# Mutations in a nanobody designed against a bacterial TIR domain-containing protein

Target, a TIR domain-containing protein from Gammaproteobacteria (possibly a single domain of it): MYEKNESRVFISHSSKDKELIVNPMNSYFQANDIATWLDSYEIDYGDNIYLKVNEGIENSDVGLFVLTDNFFDSESGWPLSEFSTFFMEMMKSNKKVLMINAGVSPDKMHAMMKSYKYLTWNNSSALPEIANAVKRVLSA

Starting nanobody, numbered sequentially rather than by an antibody scheme: QVQLQESGGGLVQAGGSLRLSCAASGSSVSSYAVTWYRQAPGKQREWVATMTTDGKTAYASSVEGRFTLSRDNAKNTVYLQMNSLKPEDTAVYYCNLADRRNPYWGQGTQVTVSS

The structures and effects on binding described here are a model's predictions, plausible but never measured.

1. Mutating Thr52 to Leu in the nanobody's CDR2 is predicted to diminish binding. Threonine rests against the target's Glu19, whereas the leucine variant cannot be placed reliably on the target. A larger, purely hydrophobic side chain may be a poor neighbor for that charged loop residue. The starting design is kept.

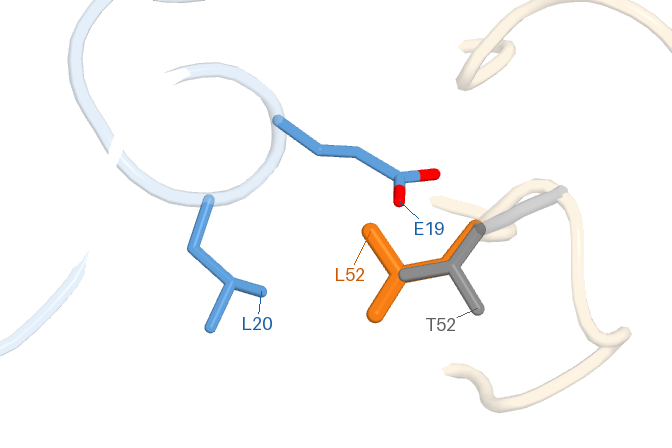
Thr52 to Leu near the target's Glu19 and Leu20, with the old side chain in gray, the new one in orange and target residues in blue. Throughout, dashed lines are the polar contacts of just the one model drawn; the description keeps to bonds found in a majority of the models.

2. With Pro103 to Phe in CDR3, predicted affinity falls sharply. Proline lies against Ser27 and Gln30 on a target helix, and with phenylalanine no dependable binding arrangement emerges. The mutation adds bulk and removes proline's restraint on the backbone, either of which could unsettle the loop. It is dropped.

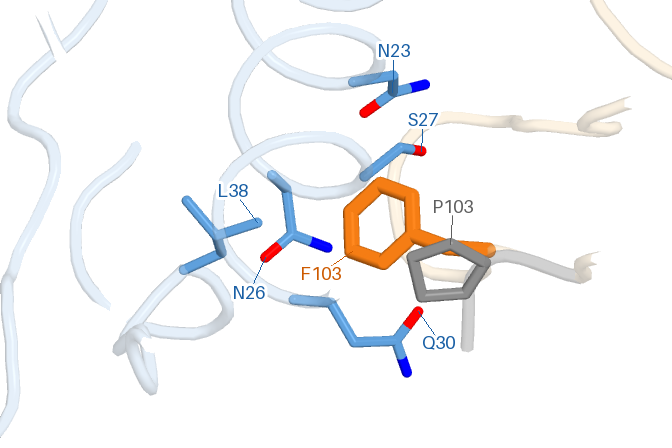
Pro103 to Phe, superimposed on the earlier design's pose, with target residues including Asn26, Ser27 and Gln30.

3. Arg100 to Phe, also in CDR3, scores above the starting design. Arginine forms salt bridges with the target's Asp39 and Glu42 and hydrogen bonds with Asn26 and Leu38, but its positive charge sits close to that of Lys18. Phenylalanine gives up those bonds and settles against the target's Lys18, Val22 and Leu38. Nonpolar contact and relief from repulsion seem to outweigh the losses, and this becomes the best design so far.

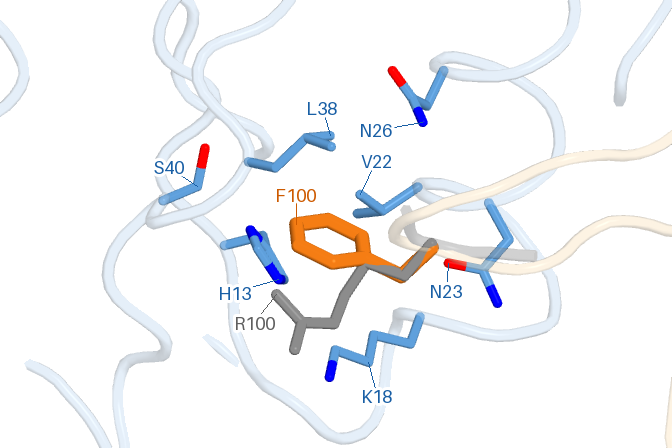
Arg100 to Phe among target residues including Lys18, Val22, Asn26 and Leu38.

4. Thr52 to Leu is tried in the Phe100 design, and predicted affinity decreases. Leucine reaches the target's Leu20 as well as Glu19, but the nanobody's Ala33 loses its own contact with Glu19. The longer side chain may gain one neighbor by disturbing the fit around another. Thr52 stays.

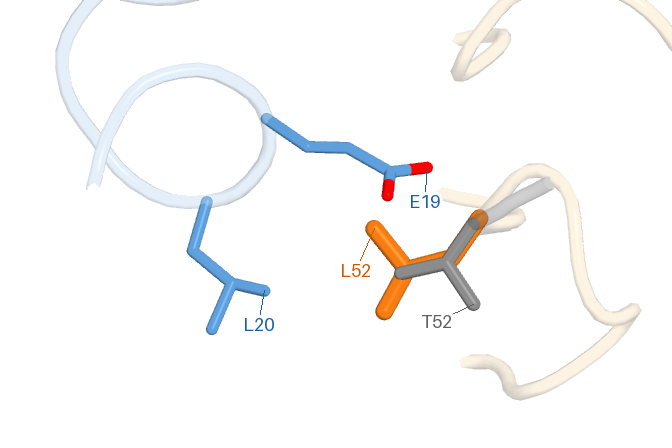
Thr52 to Leu beside the target's Glu19 and Leu20.

5. When CDR3 carries Asp99 to Tyr, predicted binding is much weaker. In the best design so far, aspartate only grazes the target's Asn23 and Asn26, and tyrosine just brushes Asn26. Such marginal contacts do not explain the loss, though aspartate might help to shape the loop. The candidate is set aside.

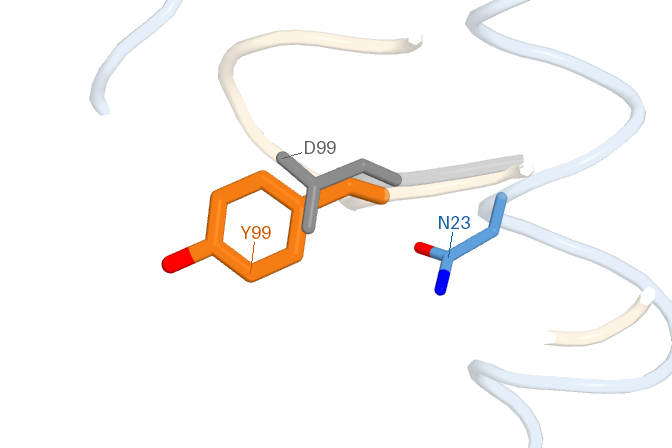
Asp99 to Tyr, shown with the target's Asn23.

6. The candidate with Phe100 to Leu scores far below the best design so far. The phenylalanine ring touches the target's Lys18, Val22 and Leu38, while the leucine variant has no trustworthy placement. Since both side chains are hydrophobic, the site may call for the broad, flat face of a ring in particular. Leucine is not adopted.

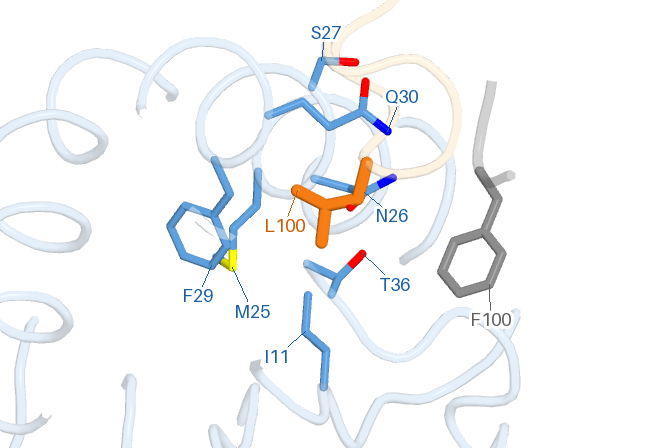
Phe100 to Leu, overlaid on the earlier design's pose, with target residues including Met25, Asn26, Phe29 and Gln30.

7. Ala33 to Gly, in CDR1, is predicted to diminish binding greatly. Alanine sits against the target's Glu19, and without its methyl group the modelled complex becomes uncertain. Glycine may both leave a gap and loosen the backbone, so the loss could reach beyond a single contact. Ala33 is retained.

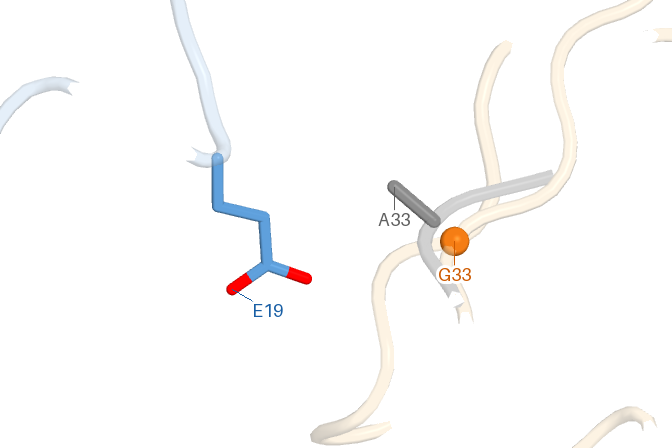
Ala33 to Gly, placed on the earlier design's pose next to the target's Glu19.

8. Predicted affinity rises with Phe100 to Tyr. The ring still meets the target's Lys18 and Leu38, exchanges Val22 for His13, and the residue's backbone now hydrogen bonds to the target's Asn26. Tyrosine keeps the aromatic face and adds a polar tip, which may suit these partly polar surroundings, although the hydroxyl makes no evident hydrogen bond here. Tyr100 is carried forward.

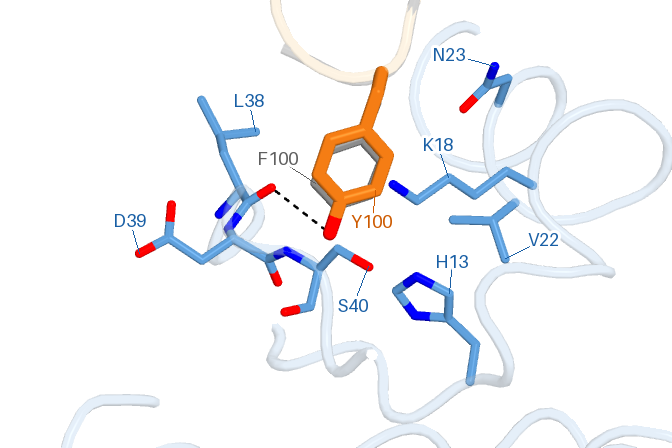
Phe100 to Tyr among target residues including His13, Lys18, Val22 and Leu38.

9. Ala33 to Gly is made in the Tyr100 design, and predicted affinity falls steeply. Alanine again touches the target's Glu19, and again the glycine variant cannot be positioned with confidence. The same result with either ring at position 100 suggests a local need in CDR1. The mutation is discarded.

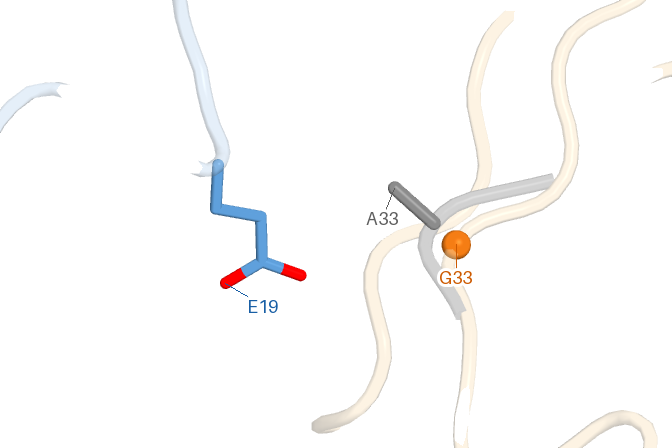
Ala33 to Gly, superimposed on the pose of the Tyr100 design, with the target's Glu19.

10. After Pro103 to Arg, predicted binding is far weaker. Proline fits against the target's Ser27 and Gln30, but the arginine variant yields no reliable complex to compare. A flexible, charged residue fares poorly here just as an aromatic one does, which points to proline's compactness or rigidity. Proline remains.

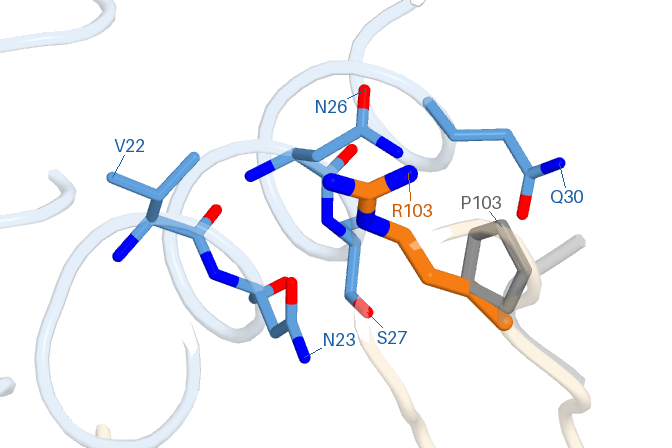
Pro103 to Arg, overlaid on the earlier design's pose, with target residues including Asn23, Ser27 and Gln30.

11. Thr53 to Ser, in CDR2, is predicted to boost binding. Serine keeps both of threonine's hydrogen bonds to the target's Glu19, one from the backbone and one from the side chain, while no longer pressing against it. Elsewhere in the nanobody, Ala33 gains a backbone hydrogen bond to Glu19, Ala98 gains one to the target's Asn23, and Tyr100 comes into contact with Asn23. Removing a methyl group may let the loops seat more closely. The design with Ser53 and Tyr100 is now the best so far.

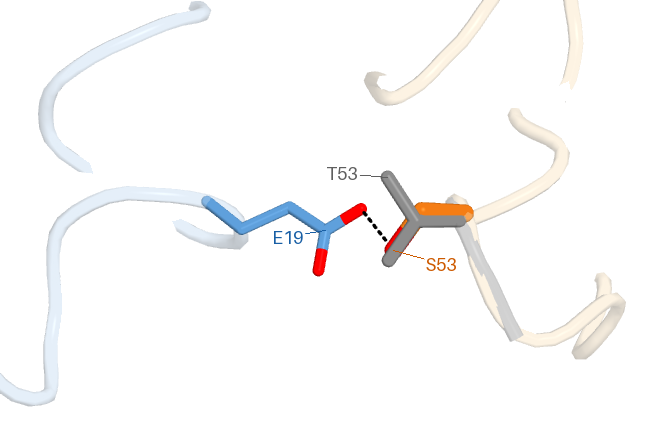
Thr53 to Ser beside the target's Glu19.

12. Tyr100 to Arg restores the starting residue, and predicted affinity decreases. In the best design so far, tyrosine lies against the target's Lys18 and Asn23, with hydrogen bonds to Asn26 and the backbone of Ser40. Arginine instead forms salt bridges with the target's Asp39 and Glu42, and the nanobody's Ala98 and Arg101 pick up contacts with Pro24 and Asp39, respectively. These gains apparently do not repay losing the ring and putting a positive charge back near Lys18. Tyr100 is kept.

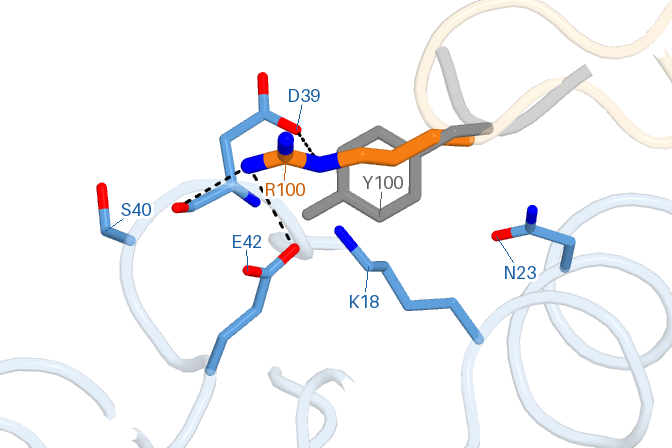
Tyr100 to Arg with the target's Lys18, Asn23, Asp39, Ser40 and Glu42.

13. With Tyr100 to Thr, the candidate scores below the best design so far. Threonine preserves the backbone hydrogen bond to the target's Asn26 but loses the contacts with Lys18, Asn23 and Ser40. A hydroxyl on so short a side chain probably cannot replace the reach and surface of tyrosine, which stays in place.

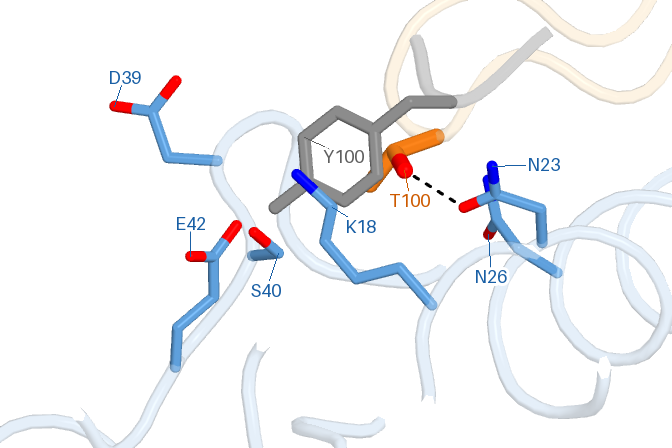
Tyr100 to Thr among target residues including Lys18, Asn23, Asn26 and Ser40.

14. Predicted affinity falls a long way with Pro103 to Ile. Isoleucine keeps proline's contacts with the target's Ser27 and Gln30 and adds Asn26, while the nanobody's Tyr37 gains a hydrogen bond to the Pro24 backbone and its Thr52 meets Leu20. However, its Ala33 loses the hydrogen bond to Glu19, and framework residues Tyr37 and Gln44 come away from the target's Leu127 and Pro128. Such scattered changes suggest that the whole nanobody shifts to accommodate isoleucine. The mutation is not kept.

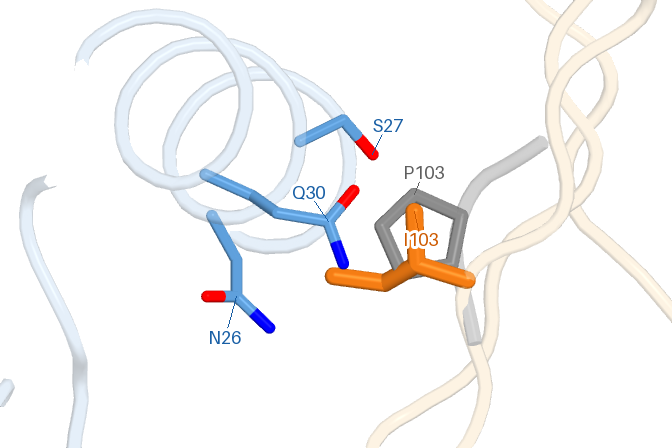
Pro103 to Ile next to the target's Asn26, Ser27 and Gln30.

15. Thr52 to Val makes predicted binding much weaker. Threonine by now has only faint contact with the target's Glu19 and Leu20, yet the valine variant finds no convincing position on the target. Those contacts do not account for so large a loss. Valine has nearly the same shape as threonine but, like leucine, lacks the hydroxyl, so polarity may be what matters here. Thr52 is retained.

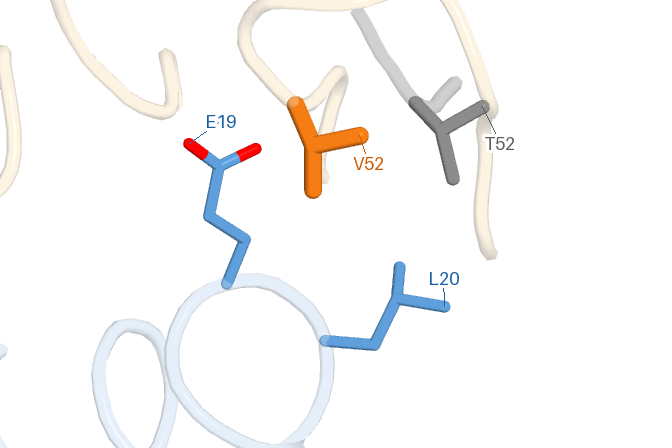
Thr52 to Val, superimposed on the earlier design's pose, with the target's Glu19 and Leu20.

16. With Ala98 to His in CDR3, predicted affinity increases. Alanine touches the target's Asn23 and bonds to it through the backbone; histidine loses that bond but lies against both Asn23 and Asn26 and hydrogen bonds to Asn26. The nanobody's Tyr100 meanwhile gives up its Asn23 contact and its hydrogen bonds to Asn26 and Ser40. A polar ring seems to suit the two amide side chains well enough to justify the exchange, and His98 is adopted.

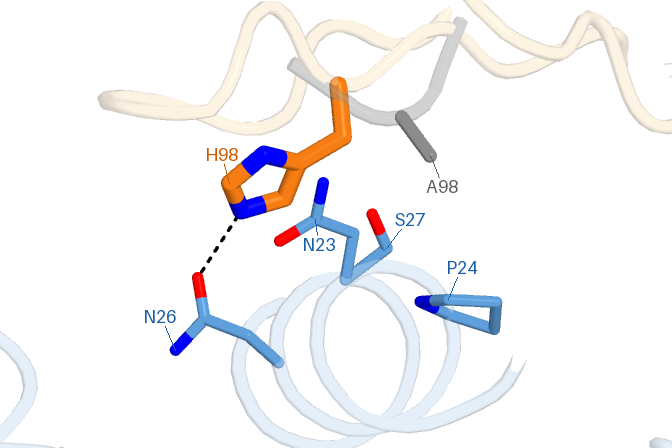
Ala98 to His with the target's Asn23, Pro24, Asn26 and Ser27.

The best design overall is candidate 16, which combines Thr53 to Ser, Ala98 to His and Arg100 to Tyr. Its predicted binding is far stronger than that of the starting nanobody, and its interface is modelled with confidence.

Final sequence: QVQLQESGGGLVQAGGSLRLSCAASGSSVSSYAVTWYRQAPGKQREWVATMTSDGKTAYASSVEGRFTLSRDNAKNTVYLQMNSLKPEDTAVYYCNLHDYRNPYWGQGTQVTVSS

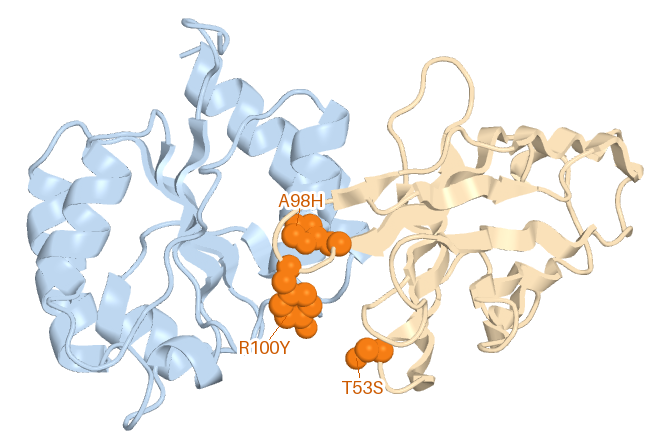
The whole final complex, with the target in pale blue, the nanobody in pale orange and the side chains that differ from the start as orange spheres.

Around the target's Glu19, the predictions favor small residues that offer hydrogen bonds without crowding. The nanobody's Ala33 and Ser53 hold this glutamate, with a polar Thr52 alongside. Glycine at position 33 and the hydrophobic leucine or valine at 52 are disfavored.

Along the target's helical stretch from Asn23 to Ala31, they favor a hydrogen-bonding histidine at nanobody position 98 and a compact, rigid proline at 103, where phenylalanine, arginine and isoleucine all score far lower. The nanobody's Asn96, Trp105 and Arg45 backbone also engage this stretch, while its Tyr37, Gln44 and Trp47 cover the target region from Asn123 to Asn132. These six positions are never mutated, so their preferences are untested.

Beside the target's Lys18, the predictions favor an uncharged aromatic ring at nanobody position 100, with tyrosine ahead of phenylalanine. Leucine and threonine score lower there, as does arginine despite its salt bridges. They also favor keeping the neighboring Asp99 over tyrosine, even though it has little contact with the target.